A tyrosine stood among the hydrophobic side chains lining the strands of the target, a DUF1934 domain-containing protein from Mycoplasma, and offered a hydrogen bond in otherwise oily surroundings. The binder designed against this site was a nanobody (VHH).

The target sequence was: MQLEFKSIVLSNGNEFITQYTSSYTEDTEDEYIVLKFQDNKNKLQTIKISQNKVFIQDDLQLFELQYKKYCLIHYLVQNNHINFYTYLKQLLIDRNEIKIQYDLVDNLTNKTILASVEVNIKTN

The starting nanobody was: QVQLVESGGGLVQAGGSLRLSCAASGFTISTGTAYWYRQAPGKEREWVAAIDGGSGSTRYADSVKGRFTISRDNAKNTVYLQMNSLKPEDTAVYYCNVQFDFSEFAPIVYWGQGTQVTVSA

Modelled complex:
Amino acid sequence: MQLEFKSIVLSNGNEFITQYTSSYTEDTEDEYIVLKFQDNKNKLQTIKISQNKVFIQDDLQLFELQYKKYCLIHYLVQNNHINFYTYLKQLLIDRNEIKIQYDLVDNLTNKTILASVEVNIKTN
Amino acid sequence: QVQLVESGGGLVQAGGSLRLSCAASGFTISTGTAYWYRQAPGKEREWVAAIDGGSGSTRYADSVKGRFTISRDNAKNTVYLQMNSLKPEDTAVYYCNVQFDFSEFAPIVYWGQGTQVTVSA
Repeated sequence: MQLEFKSIVLSNGNEFITQYTSSYTEDTEDEYIVLKFQDNKNKLQTIKISQNKVFIQDDLQLFELQYKKYCLIHYLVQNNHINFYTYLKQLLIDRNEIKIQYDLVDNLTNKTILASVEVNIKTN
Repeated sequence: QVQLVESGGGLVQAGGSLRLSCAASGFTISTGTAYWYRQAPGKEREWVAAIDGGSGSTRYADSVKGRFTISRDNAKNTVYLQMNSLKPEDTAVYYCNVQFDFSEFAPIVYWGQGTQVTVSA
């Protein structure tokens, strides 16, 4: 089974695109669709997707998105703690396509957008 | 909390040199890839140079190869752009940028506010 991954990242007027294909496994846990695949750097990604929540686990971090809610993320980078918030703007689940649109926000005081991200996952 | 501050811009005659600095606070600059971008009036922002986190490998846009050198001083948590043999075409606001590419779902990008470089004929 093959999936197509594409992300578009917008930050301060610049666009960054990541795109690849990978073998994947799909499972169901309660209300979640669970996808497991390797990214283009051979790191395992586990994504759990419900109608209003997305959880992404890699070897470093659990990453949480909740529809129209700010979620605090503690991101660990080589002895650096980077804190930011996610804000899930749209989550579309179709038979063979998942679209996830969210912001990465610096803090809740001024809500400066660090990046706006659109992820599209297509399954065969 | 995280901040990038550029400095070292100014007015210089063609053929002259300037050294730009990008000082980071709130994180260790070598954990990400640092970039210099520039934007001339009425033009799109363009990439100039990059230095990889950890390894320190450097890359340059063709328009600046041999004239510009990017470097990093980890002790000062600062990235530099040494600009030699400056041309009027190098006139722009120069921006420092640091990107962390550890997760495709959390692409953290920080930008400085920019420093003006003006090269007179």

All structures were computed, and the effect of each change was inferred from a prediction of the interface rather than measured. Residues were numbered sequentially along each chain, without an antibody numbering scheme.

That tyrosine, target Y102, hydrogen-bonded to the backbone of F105 in the nanobody's CDR3, the loop that supplied most of the interface. Each trial altered the working design, meaning the best nanobody found up to that point.

As for the first trial, T28N in CDR1 with S103P in CDR3, the nanobody ended up with far worse predicted binding. Its T28 had made a backbone hydrogen bond to target N80, while S103 had only grazed target D58 and Y75. The variant could not be placed reliably. Proline may have distorted CDR3, but neither change was tested alone.

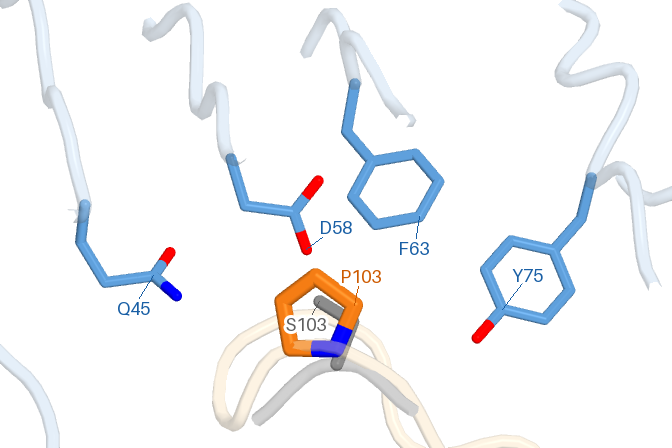
S103P is shown near target Q45, D58, F63 and Y75, with the old side chain gray, the new one orange and target residues blue. The close-ups each come from a single predicted structure, whose polar contacts are dashed; only those that persist from model to model count as bonds in the text.

Where F105L and Y110V were made in CDR3, predicted affinity fell. Binder F105 had nestled among target F5, Q45, I47, I56, F63 and V119, and Y110 had rested on target L114. No dependable pose emerged, though smaller side chains plausibly covered these largely hydrophobic surfaces less well.

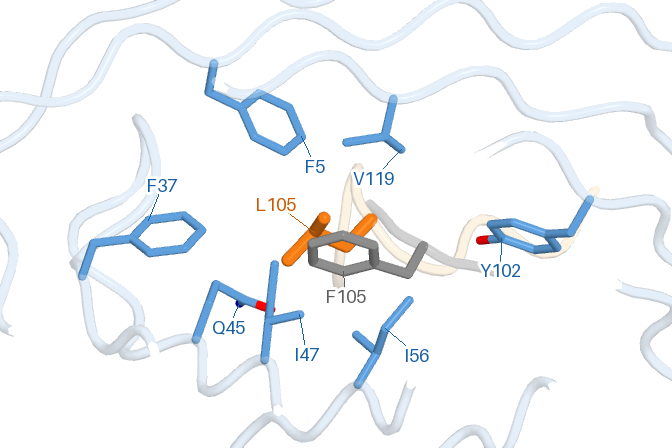
F105L is shown among target F5, Q45, I47, I56, Y102 and V119.

Versus the working design, the CDR3 pair D101G and F105Y was predicted to bind far worse, and its placement was uncertain. Glycine removed the carboxylate that had formed a salt bridge with target K41, while tyrosine added a hydroxyl to the ring in the hydrophobic pocket. A looser loop or a buried polar group could have been responsible.

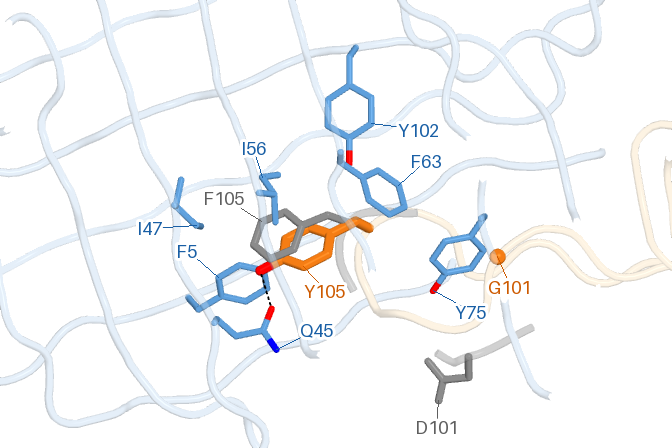
F105Y and D101G are shown with target F5, I47, I56, F63 and Y102.

According to the prediction, T31N in CDR1 and E104N in CDR3 made the nanobody worse at holding the target. Binder T31 had lightly brushed target V77, Q78 and N80. E104 had lain against target F5 and hydrogen-bonded to target Y20, despite the like charge of nearby target D39. The shorter asparagine may have fallen short of Y20, but there was no reliable structure to check.

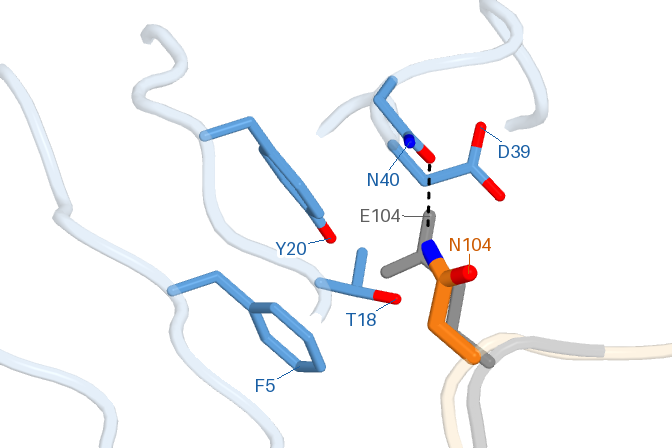
E104N is shown beside target F5, T18, Y20 and D39.

For I108W with V109A, both in CDR3, the computed effect was an increase in binding. Binder I108 had touched target F84 and L104, whereas the broader tryptophan spanned target I82, F84 and L114. V109 had made little contact, but A109 formed backbone hydrogen bonds to target S11 and N12 and met target F16. Wider hydrophobic cover and a closer backbone approach may both have helped. This variant became the working design.

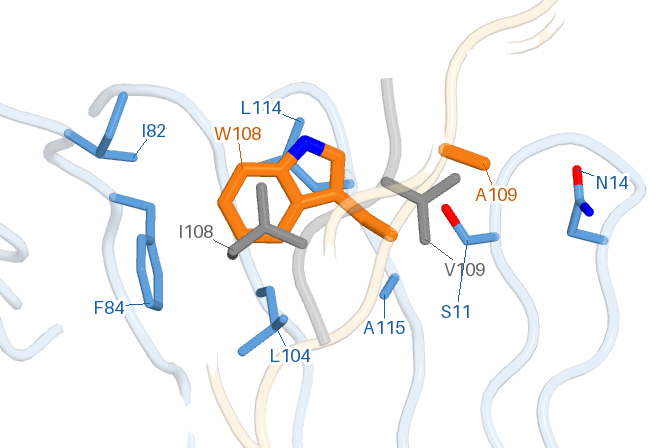
I108W and V109A are shown with target S11, N14, I82, F84 and L114.

As for G53N in CDR2 with D101K and Y110R in CDR3, predicted binding ended up far worse, with no credible pose. Binder G53 had merely skimmed target Q78. The likelier costs were a positive charge facing target K41 and the loss of the aromatic ring against target L114.

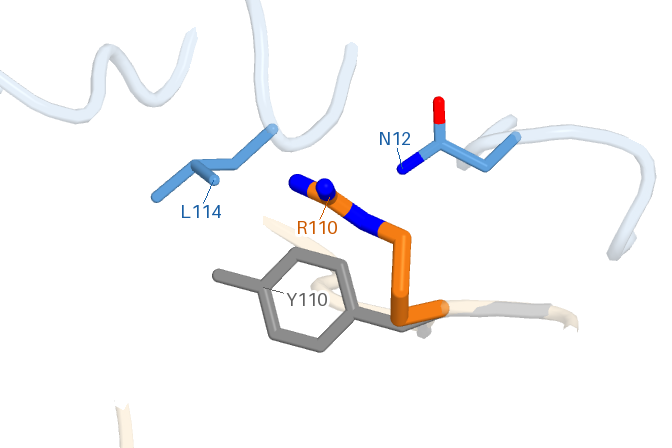
Y110R, laid onto the earlier design's pose, is shown near target N12 and L114.

Where T31S and F102I were made, modelled affinity dropped steeply. Binder T31 had by now settled against target N80 and I82, but serine, lacking its methyl group, hardly reached the surface. In CDR3, I102 kept the phenylalanine's contacts with target Y75 and V77 but lost I82. Both changes thus withdrew from target I82, a possible source of the penalty.

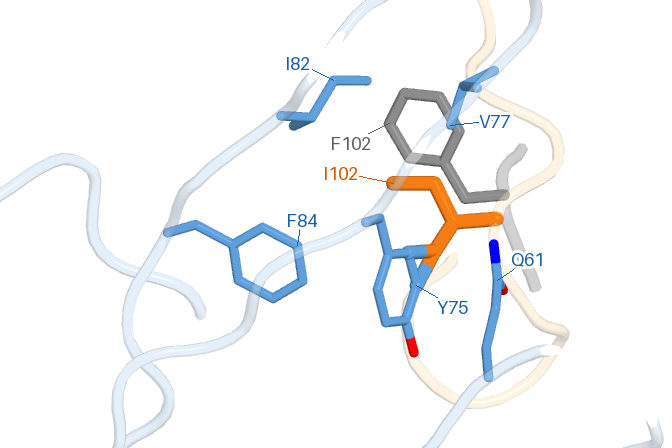
F102I is shown against target Y75, V77, I82 and F84.

Versus the working design, D101L with Y110R was expected to bind far worse. The binder again gave up its salt bridge to target K41 and its ring on target L114, and no trustworthy complex was obtained. A large loss could therefore occur without a charge reversal at position 101.

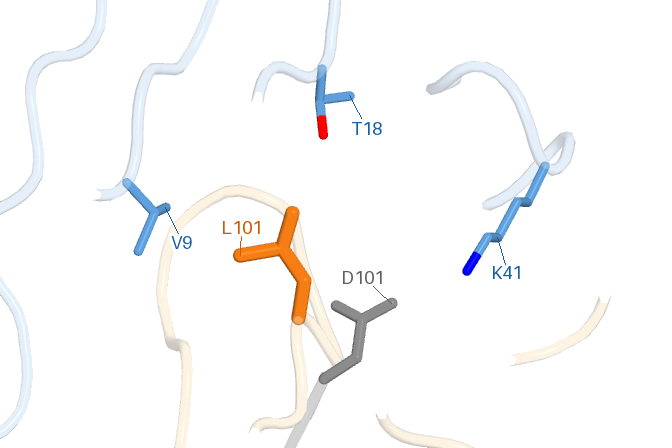
D101L is shown near target V9, T18 and K41.

According to the prediction, the CDR3 changes Q99Y, D101V and E104H left the nanobody far worse at holding the target. The original residues had, respectively, leaned on target F16, paired with target K41 and hydrogen-bonded to target Y20. With the variant's position unresolved, the loss could not be traced to any one of them.

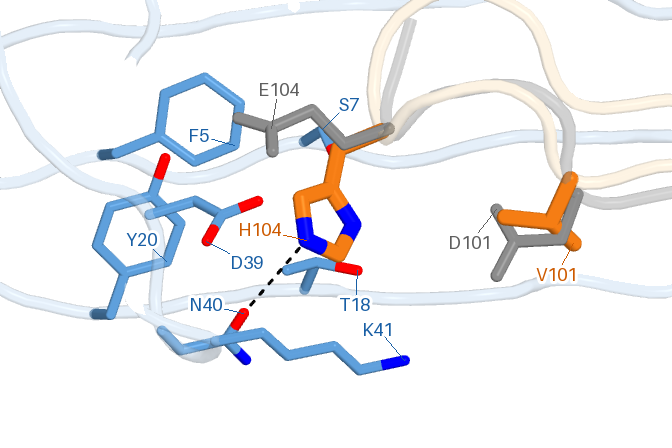
E104H and D101V are shown with target F5, Y20, D39 and K41.

For T31A with the CDR3 change P107S, the computed effect was a large increase in binding. Binder A31 kept contact with target N80, and residue 107 moved from target V9 to F16. Binder E104 gained a backbone hydrogen bond to target S7 and contact with target T18, suggesting that the loop lay better along the strands without proline. The salt bridge from D101 to target K41 disappeared, so it seemed dispensable here. Both changes were carried forward.

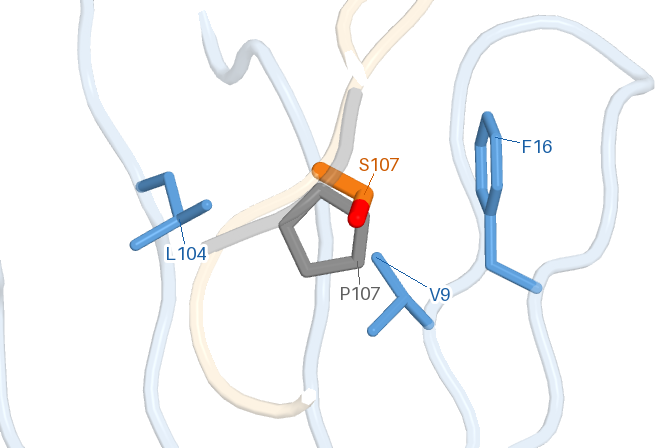
P107S is shown beside target V9, F16 and L104.

As for the reversions S107P and W108I, the nanobody ended up with far worse predicted binding. The pose shifted, with proline lying on target V9, L104 and V117, and isoleucine missing target I82 and L114. The salt bridge to target K41 returned, but contacts with target N14, F16 and N80 were lost. Since A31 and A109 remained, those alanines appeared insufficient to sustain the earlier gains.

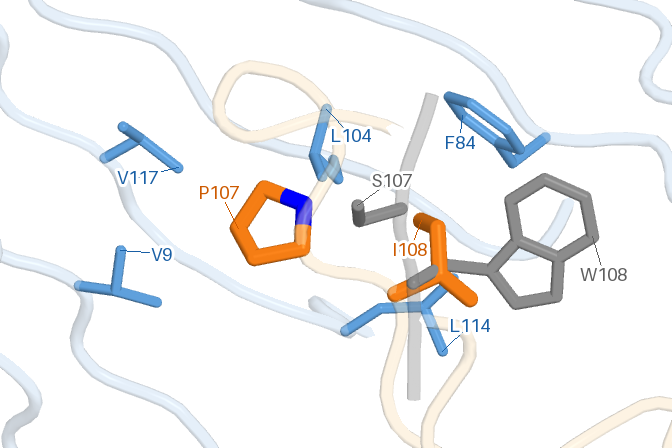
W108I and S107P are shown with target V9, F84, L104, L114 and V117, the old binder laid onto the new pose.

Where G54H in CDR2 and A109H in CDR3 were made, predicted affinity declined. Binder residue 54 exchanged a backbone hydrogen bond to target Q78 for simple packing. H109 retained its backbone bonds and reached target F16, but binder S107 lost F16 and binder N97 lost its hydrogen bond to target N14. The larger side chain may have crowded its neighbours.

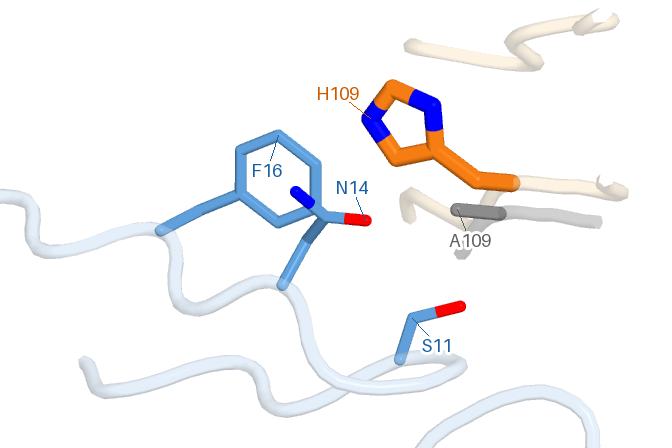
A109H is shown near target S11, N14 and F16.

Versus the working design, N97T, D101S and E104M in CDR3 were together predicted to bind worse. Binder residues 97 and 101 let go of target N14 and F16, respectively. Methionine lay against target F5, Y20 and D39, but without the glutamate's hydrogen bonds to target Y20 and S7. Any relief of charge repulsion was apparently outweighed by these losses.

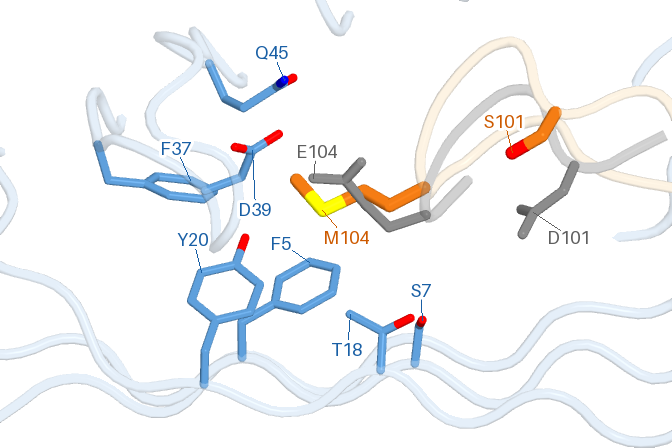
E104M and D101S are shown with target F5, S7, Y20 and D39.

According to the prediction, A31T, A106I and S107R made the nanobody better at holding the target. The restored CDR1 threonine touched target V77, N80 and I82. In CDR3, I106 kept the alanine's contacts with target F63 and F84 and extended to L104, while R107 stayed on target F16 and was long enough to hydrogen-bond to target T18. Each change added contact, so none could be credited alone, and all entered the working design.

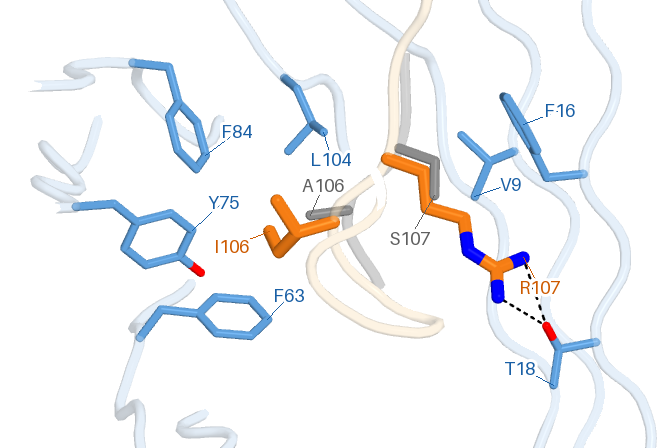
S107R and A106I are shown with target F16, T18, F63, F84 and L104.

For E104S with W108S, the computed effect was a large decrease in binding. Binder S104 kept the backbone bond to target S7 but no longer reached target Y20 or T18. S108 touched only target L114, giving up I82 and F84. Serine was probably too small at one or both positions.

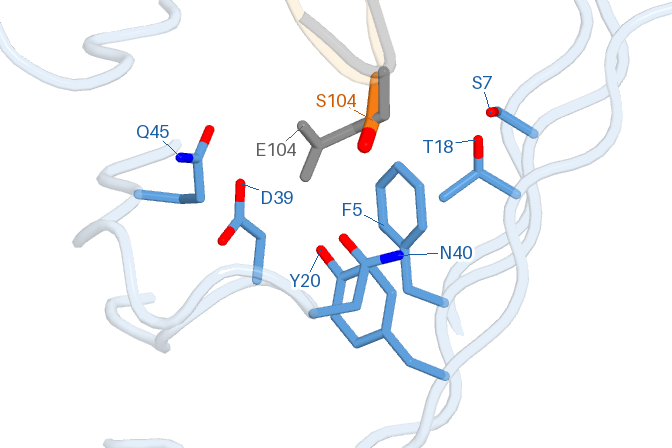
E104S is shown beside target F5, S7, T18, Y20 and D39.

As for E104Q with F105W, predicted binding ended up about the same, and the working design was retained. Glutamine preserved the hydrogen bonds to target S7 and Y20, added one to target Q45 and removed the like charge near target D39. Tryptophan fitted the pocket and also bonded to Q45. The contacts did not explain why these additions brought no gain.

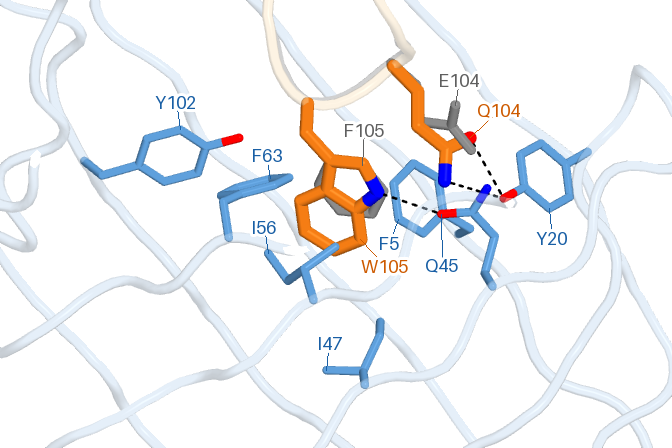
F105W and E104Q are shown among target F5, Y20, Q45, I56, F63 and Y102.

Where N97D and F105I were made, modelled affinity fell sharply. Binder D97 lost the hydrogen bond to target N14, and I105 remained in the pocket but no longer reached target I47. Hydrogen bonds from binder R107 to target T18 and from framework W111 to the backbone of target N12 also vanished. An underfilled pocket and a weakened polar edge may each have contributed.

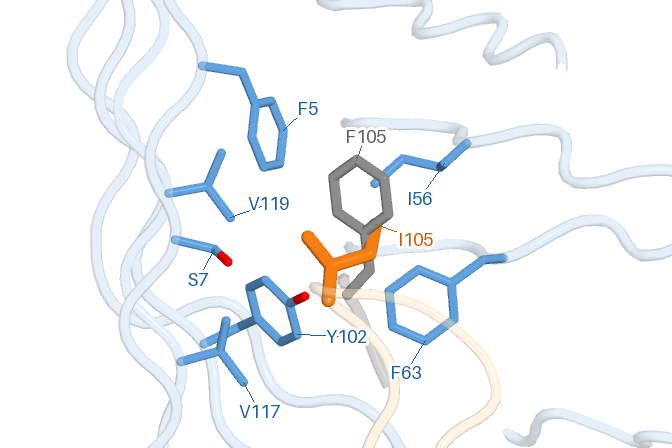
F105I is shown among target F5, I56, F63, Y102 and V119.

The best design overall came from the trial of A31T, A106I and S107R. It differed from the start by A106I, P107R, I108W and V109A, had a confidently modelled interface, and was predicted to bind far better than the starting nanobody.

Its sequence was: QVQLVESGGGLVQAGGSLRLSCAASGFTISTGTAYWYRQAPGKEREWVAAIDGGSGSTRYADSVKGRFTISRDNAKNTVYLQMNSLKPEDTAVYYCNVQFDFSEFIRWAYWGQGTQVTVSA

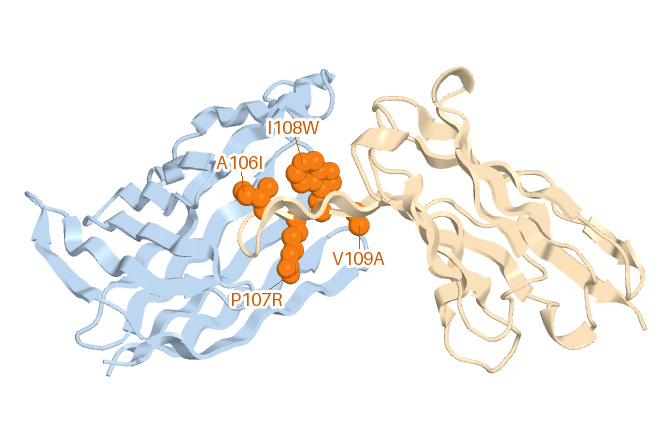
The final complex is shown with the target pale blue, the binder pale orange and the side chains that differ from the start as orange spheres.

Because changes always came in groups, the preferences at single positions remained inferences. The predictions favored a CDR3 that covered the target's hydrophobic strands: phenylalanine or tryptophan at binder position 105 in the pocket beside target Y102, isoleucine at 106 against target F63, F84 and L104, and tryptophan at 108 across target I82, F84 and L114, flanked by the binder's aromatic F102 and Y110. At the polar margin they favored glutamate or glutamine at 104 to reach target Y20, serine or arginine at 107 on target F16, a small residue at 109 with its backbone bonded to target S11 and N12, and asparagine at 97 for target N14.

They disfavored variants with proline at binder position 103 or 107, a short or nonpolar side chain at 104, leucine, isoleucine or tyrosine at 105, or a smaller residue in place of W108. Every variant that replaced binder D101 also fared worse, so the predictions favored leaving it alone, even though the best design did without its salt bridge.